Engineer: The target is a type II toxin-antitoxin system RelE family toxin from Pseudanabaena.

Target sequence: MNSSLKINNPPSQKNRIVFLDKARIAIDFLPSKDKEQIVNTVKCLEDFPVCTKAKIYKLNPSVPNHFIARGRGDYRIVFKSQDREITIVDVVSRSRLEFLFGDAKNH

Starting minibinder sequence: QDFEKFFSPSTLKRLELLKPFAGVLVNFGYYFPNPNSPEFKKYFKELEKAFNKAVDKYNPDGKKPTLDELEKITDILYDAFDKILEKKKKQ

Predicted complex (target, then binder):
């Protein structure tokens, strides 16, 4: 057996977390339970890309470095990642995100 | 890592409308950094198979997905990735 059996441990180097004002305000107004879940998800992003407790996807593939993180609960984190820095751009409810995701008109 | 060259053409067409792989592929590249290795090729194919099976189930028409469909497909990809890591641990 080789050391590859142990690669499920994330690297020790952490990303720096920065919040845009919009995201900070949105978090401050969340109920305590939702705020706790967002904080836990943001902490997971310190280990991005190897975070396993937050499921990460993109809504718009044409916008580089923009991602959605989904933890537990009804809120989603919009973030950017560049040069070991995670910028928390916004925190939105799932229903708000669904509205924004469908913002481009379709039929 | 540019993963587009490792997908089949039919998978690439599905990915024009479905972006469930972002987090999973970055994780995959971290744990399997050498795209020429047999384990990369084997497990990448397993992820692609899981993706296509999930799309067959939740977005068979190939139309713009709902957020719910995207998140369900993303869940299945993370589950498949977890299983791949378990298999790697047992080698």
């Amino acid at each position: 057996m080789n050391s590859s059996l142990k690669i499920n441990n994330p690297p020790s180097q952490k990303n720096r977390i920065v919040f845009l004002d919009k995201a900070r305000i949105a978090i401050d107004f969340l109920p305590s339970k939702d705020k706790e879940q967002i904080v836990n998800t943001v902490k997971c992003l310190e280990d991005f890309p190897v975070c396993t407790k937050a499921k990460i996807y993109k809504l718009n593939p044409s916008v580089p470095n923009h991602f959605i993180a989904r933890g537990r609960g009804d809120y989603r984190i919009v973030f950017k990642s560049q040069d070991r820095e995670i910028t928390i751009v916004d925190v939105v409810s799932r229903s708000r995100l669904e509205f924004l995701f469908g913002d481009a008109k379709n039929h | 890592q540019d993963f587009e060259k490792f997908f089949s053409p039919s998978t690439l067409k599905r990915l024009e409308l479905l972006k469930p792989f972002a987090g999973v592929l970055v994780n995959f590249g971290y744990y399997f950094p050498n795209p020429n290795s047999p384990e990369f090729k084997k497990y990448f194919k397993e992820l692609e198979k899981a993706f296509n099976k999930a799309v067959d189930k939740y977005n068979p028409d190939g139309k713009k997905p709902t957020l719910d469909e995207l998140e369900k497909i993303t869940d299945i990809l993370y589950d498949a990735f977890d299983k791949i890591l378990e298999k790697k641990k047992k080698q």

Analyst: Every structure and binding effect here, however believable, is a prediction rather than a measurement.

Engineer: What does N27W/T74W do to the binder?

Analyst: It ranks far lower, and the model cannot place it reliably on the target. In the parent, Asn27 on helix 1 hydrogen-bonds to the backbone of target Pro49 and rests against Val50, while Thr74 on helix 3 only grazes the target's Lys55–Tyr57 strand. Either tryptophan may be too bulky.

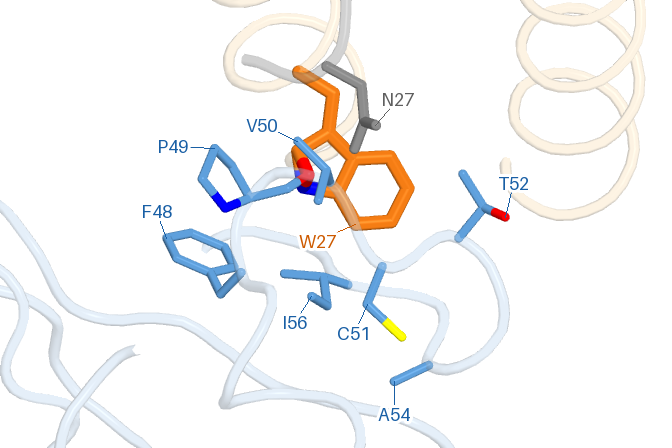
N27W near target Pro49, Val50 and Thr52, with the old side chain gray, the new one orange and target residues blue. Here and below, any dashes link polar atoms that lie close in one sampled model; only those that persist from model to model count as bonds in the text.

Engineer: And V26L, in helix 1?

Analyst: The modelled interface improves, making this mutant the parent. Val26 touches only target Pro49, whereas leucine also reaches Phe48 and Phe67. The longer side chain probably covers this hydrophobic patch better, though binder Leu67 loses a backbone hydrogen bond to target Glu98.

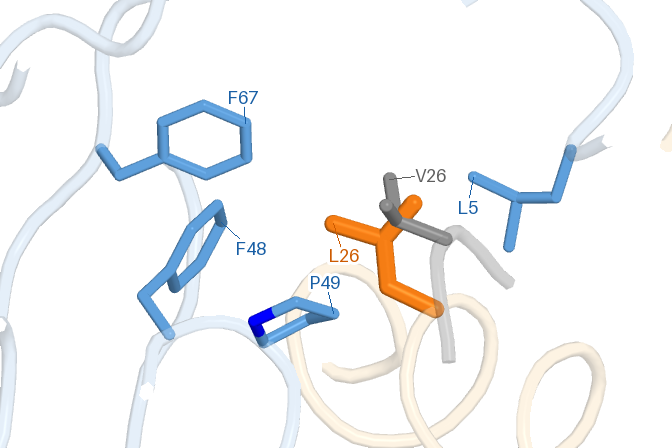
V26L with target Leu5, Phe48, Pro49 and Phe67.

Engineer: How about P20A/T74N?

Analyst: This mutant is far more likely to bind, by the model, and becomes the parent. Asn74 keeps threonine's contact with target Tyr57 and adds a hydrogen bond to the target's Lys55 backbone. In helix 1, Pro20 hardly meets the target, but Ala20 takes over from binder Lys19 a backbone hydrogen bond with target Lys58. Alanine has the amide hydrogen that proline lacks, which may help, but either substitution could be responsible.

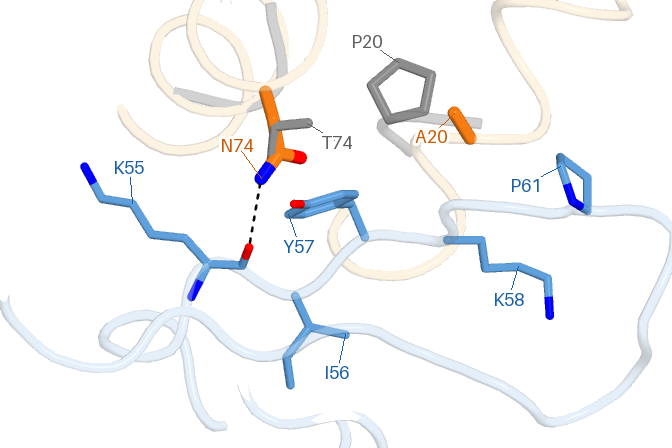
P20A/T74N beside the target stretch from Lys55 to Lys58.

Engineer: What happens with Y31W/E71W?

Analyst: It is predicted to impair binding severely, leaving no dependable pose. Tyr31 on helix 1 lies against target Val50. Glu71 on helix 3 hydrogen-bonds to target Tyr57 and forms salt bridges with Arg70, Arg76 and Arg94. Tryptophan cannot balance those charges, a likely cause, though the two substitutions are not separated.

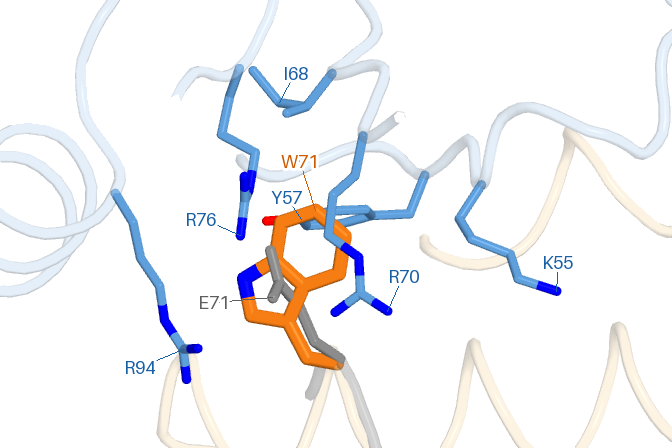
E71W among target Tyr57, Arg70, Arg76 and Arg94.

Engineer: And L67F/E71R, both in helix 3?

Analyst: That ranks far below the parent, with no trustworthy placement. Leu67 nestles against target Tyr57, Leu97 and Glu98, where a rigid ring might not fit. Arg71 would bring a positive charge to three target arginines, so repulsion is also plausible.

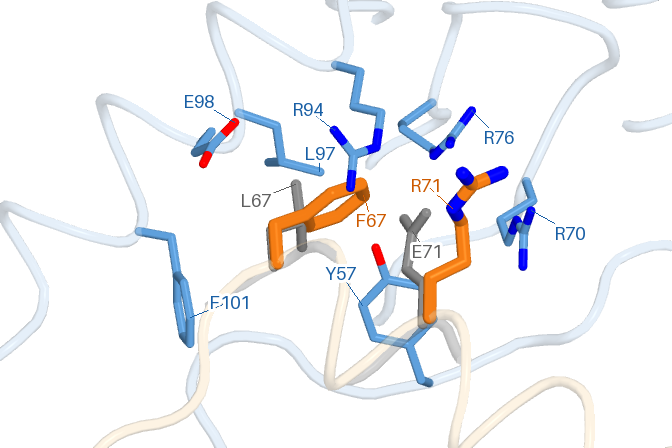
L67F/E71R laid onto the parent's pose, with target Tyr57, Arg70, Arg76, Arg94 and Leu97.

Engineer: What about Y78Q, further along that helix?

Analyst: The modelled interface deteriorates. Tyr78 lies across target Thr52, Lys55 and Ile56 and hydrogen-bonds to the Ile56 backbone. Glutamine merely brushes Lys55. Binder Asn74 shifts its hydrogen bond from target Lys55 to Ile56, but that apparently cannot replace the ring's broad contact.

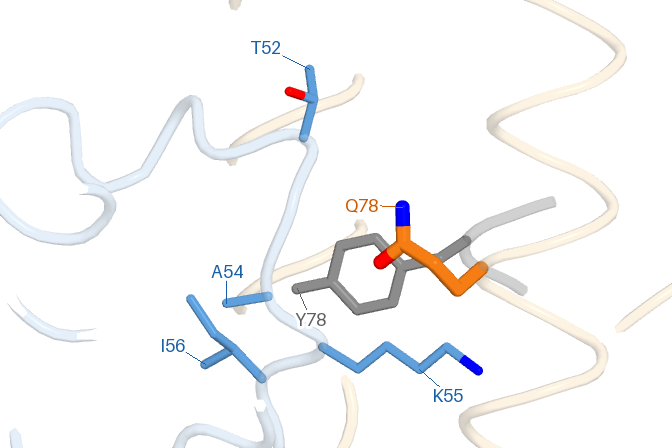
Y78Q with target Thr52, Lys55 and Ile56.

Engineer: How does Y31I/E71W fare?

Analyst: By the model, it is much less likely to bind, and its position on the target is unresolved. Isoleucine in place of the tyrosine beside target Val50 fares no better than tryptophan. Both mutants lose Glu71 and its salt bridges, which points to that shared substitution.

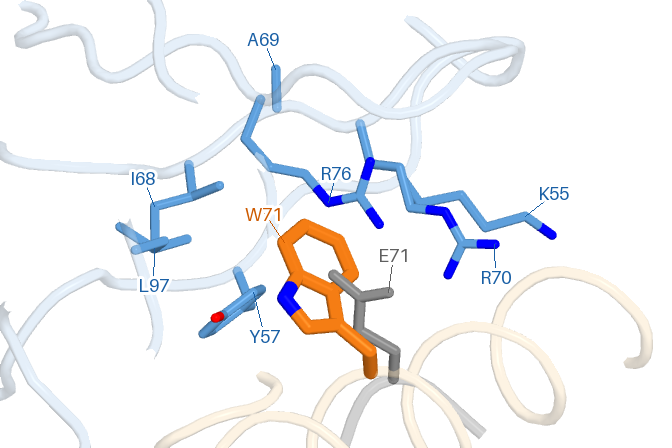
E71W near target Tyr57, Arg70 and Arg76.

Engineer: And E71Q alone?

Analyst: It too ranks far lower, without a reliable pose. Glutamine keeps roughly glutamate's shape and can still hydrogen-bond, but it is neutral. This single substitution suggests that the target's arginine cluster needs the negative charge itself.

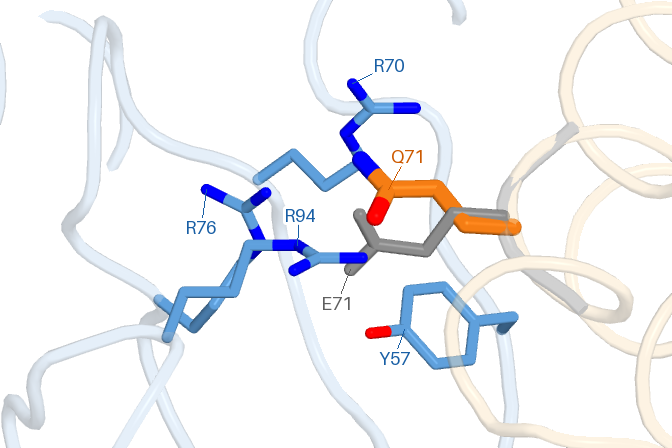
E71Q laid onto the parent's pose, with target Tyr57, Arg70, Arg76 and Arg94.

Engineer: What does K64V/L67R do?

Analyst: The prediction is sharply impaired binding, with no settled arrangement. Lys64, in a binder loop, touches target Phe101 and hydrogen-bonds to its backbone, a bond valine's side chain cannot make. Arg67 would put a charge against target Tyr57 and Leu97, near Arg94. Either change could be costly.

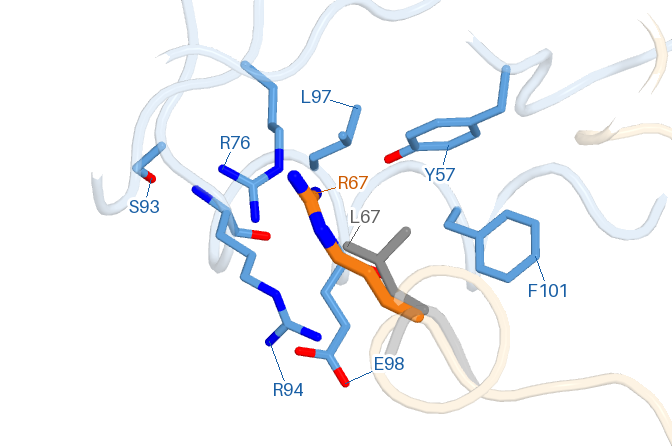
L67R laid onto the parent's pose, with target Tyr57, Arg94, Leu97 and Glu98.

Engineer: And K19G/N27L, in helix 1?

Analyst: This is predicted to improve binding and is carried forward as the parent. Leu27 gives up asparagine's hydrogen bond to target Pro49 but contacts Thr52 as well as Val50. Gly19 drops lysine's contact with target Pro61 and takes over Ala20's backbone bond to target Lys58, while binder Gly23 gains one to target Ile56. Helix 1 may sit more snugly, though neither substitution can claim the credit alone.

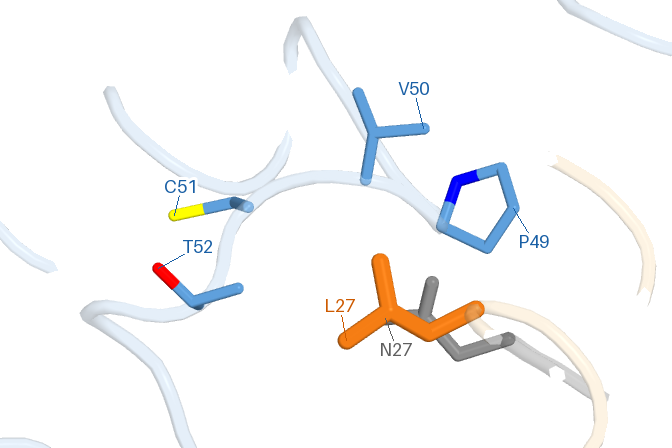
N27L beside target Pro49, Val50 and Thr52.

Engineer: What comes of P33L/N74F?

Analyst: The modelled interface deteriorates markedly, and the binder shifts position. In this parent, Asn74 hydrogen-bonds to target Arg70 and the Ile56 backbone. Phenylalanine keeps only the contact with target Tyr57, and its bulk may displace the helix. Leu33 scarcely reaches target Ile7, but replacing a loop proline could matter too.

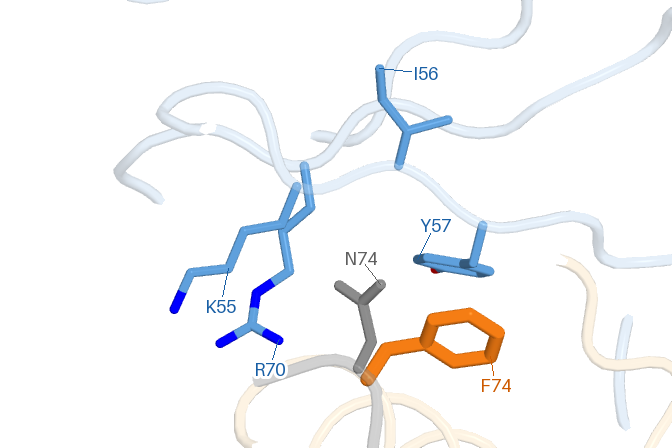
N74F with target Lys55, Ile56, Tyr57 and Arg70.

Engineer: And F32M, in that same loop?

Analyst: It ranks about level with the parent and is not kept. Neither side chain makes lasting contact with the target, which fits the lack of effect.

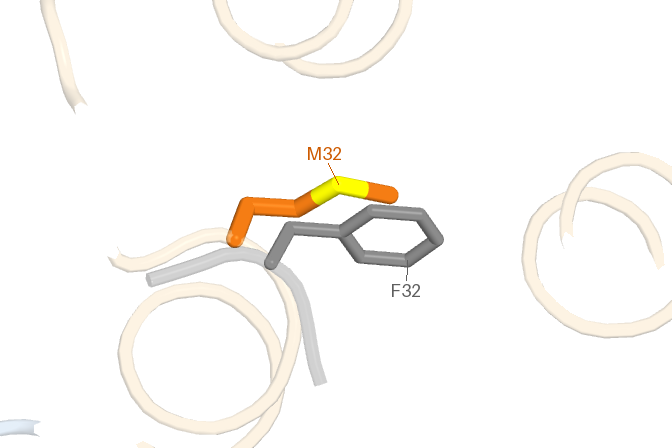
F32M, with no target residue close enough to be drawn.

Engineer: What about L26Q?

Analyst: Predicted binding is essentially unchanged, so leucine stays. Glutamine keeps target Phe48 and Pro49, loses Leu5 and Phe67, touches Ile7, and hydrogen-bonds to the backbone of Lys6 and Asn8. The binder's N-terminus also pairs with the target's. These polar contacts seem to offset the lost hydrophobic ones.

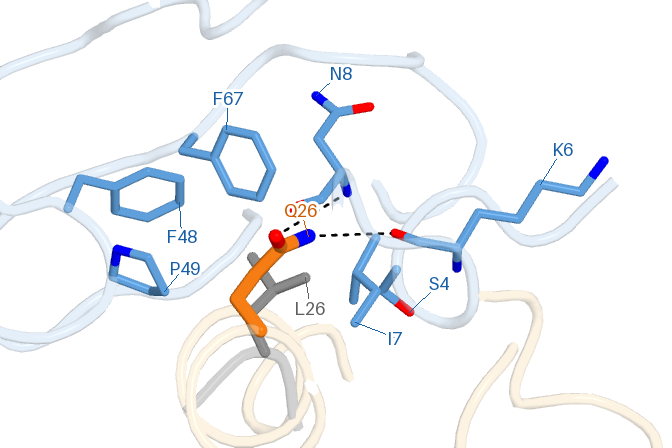
L26Q with target Lys6, Asn8, Phe48 and Pro49.

Engineer: How does L26V/L67S compare?

Analyst: The model makes it far less likely to bind. Val26 retreats to target Pro49 alone, and Ser67 only skims Tyr57, Leu97 and Glu98, the target residues that leucine covers. Valine already ranks below leucine at 26, and shrinking 67 probably adds to the loss.

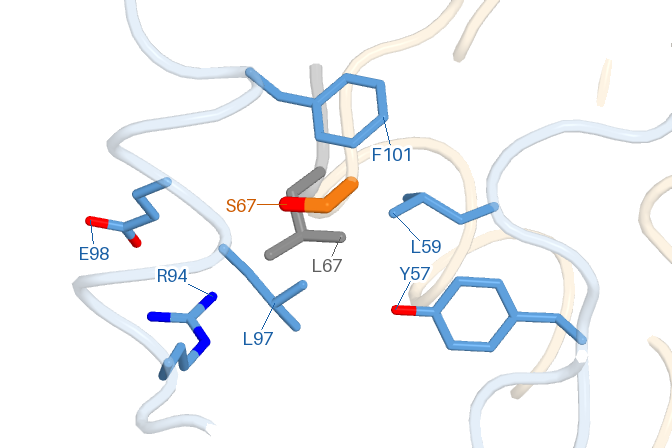
L67S facing target Tyr57, Leu97, Glu98 and Phe101.

Engineer: And N74A/Y78F?

Analyst: This mutant ranks lower. Ala74 loses both of asparagine's hydrogen bonds and hardly reaches target Tyr57. Phe78 still lies against target Lys55 and Ile56 but has no hydroxyl to bond with. Both bonds to the Ile56 backbone therefore vanish, which may explain the decline.

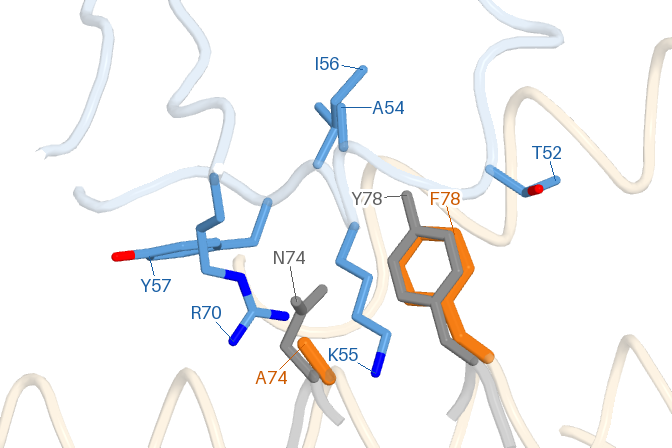
N74A/Y78F with target Lys55, Ile56, Tyr57 and Arg70.

Engineer: What does K64E/N74L give?

Analyst: The modelled interface is about as good as before, and the parent stays. Glu64 lets go of target Lys105, lysine's only partner in this parent. Leu74 loses asparagine's hydrogen bonds but fits against target Lys55 and Tyr57. Those bonds therefore look replaceable by a medium-sized hydrophobic side chain, at least in this pairing.

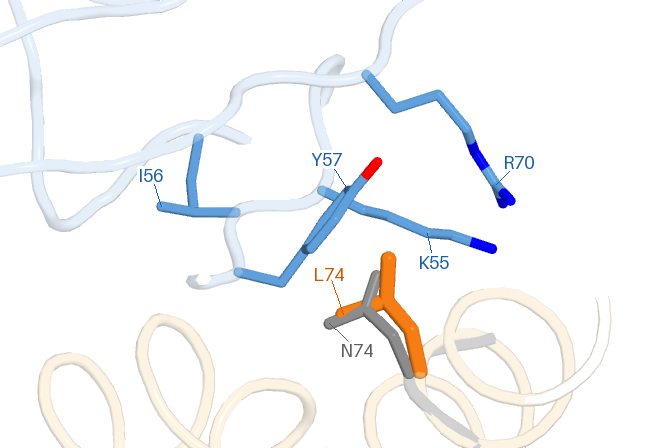
N74L with target Lys55, Ile56, Tyr57 and Arg70.

Engineer: And F40Y, in helix 2?

Analyst: The ranking hardly moves, and it is not adopted. Neither ring engages the target steadily, so the added hydroxyl has no evident partner there.

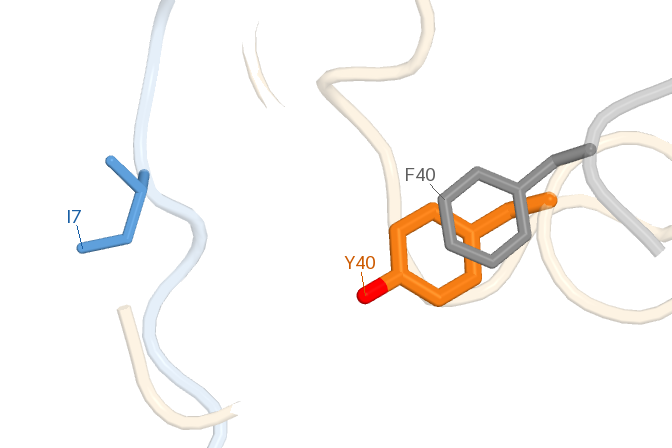
F40Y with target Ile7.

Engineer: What about A22L/N74K?

Analyst: It is predicted to impair binding greatly, and no convincing pose emerges. Ala22 on helix 1 sits against target Tyr57 and Lys58, where leucine may be too large. Lys74 would bring a positive charge near target Lys55 and Arg70. Crowding and repulsion are both plausible.

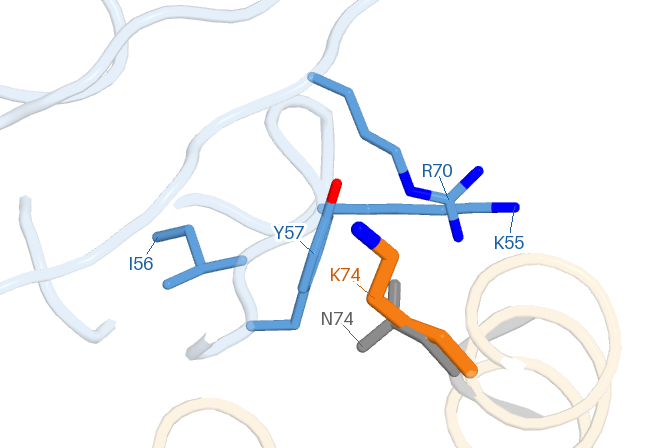
N74K laid onto the parent's pose, with target Lys55, Ile56, Tyr57 and Arg70.

Engineer: Which design comes out best overall?

Analyst: The one carrying K19G/P20A/V26L/N27L/T74N. It ranks far above the starting binder, and its predicted interface is confident.

Its sequence is: QDFEKFFSPSTLKRLELLGAFAGVLLLFGYYFPNPNSPEFKKYFKELEKAFNKAVDKYNPDGKKPTLDELEKINDILYDAFDKILEKKKKQ

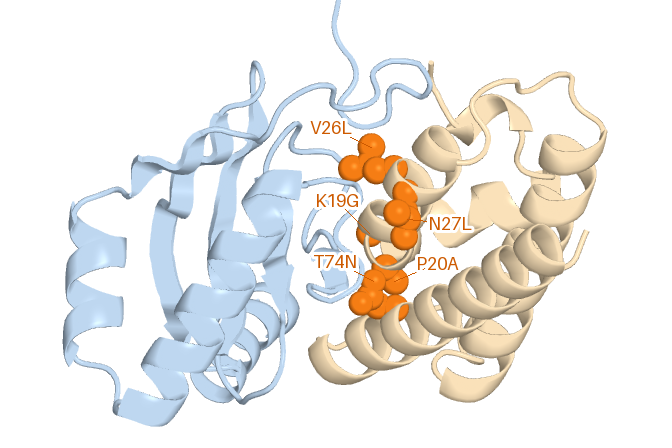
The whole final complex, with the target pale blue, the binder pale orange and side chains that differ from the start as orange spheres.

Engineer: So what does this target want from a binder?

Analyst: The predictions favor an acidic helix 3 facing the target's basic residues. Glu71 is the clearest requirement, supported by the salt bridges of binder Asp68 to target Arg94, and binder Asp75 to target Lys55 and Arg70. On the same helix they favor leucine at 67, tyrosine at 78, and a medium-sized side chain at 74, with asparagine retained and leucine apparently tolerated.

On helix 1, they favor small residues at 19, 20, 22 and 23, where the backbone approaches the target's Ile56–Lys58 strand. Position 26 wants more reach than valine, from leucine or glutamine, and leucine suits 27. The conservative changes at 32 and 40 make little difference.

Above all, the predictions argue against removing the negative charge at 71, and also against losing the ring at 78. Bulky aromatics or positive charges at 67 and 74, serine at 67 and a larger residue at 22 also look unfavorable, though that evidence comes only from paired substitutions.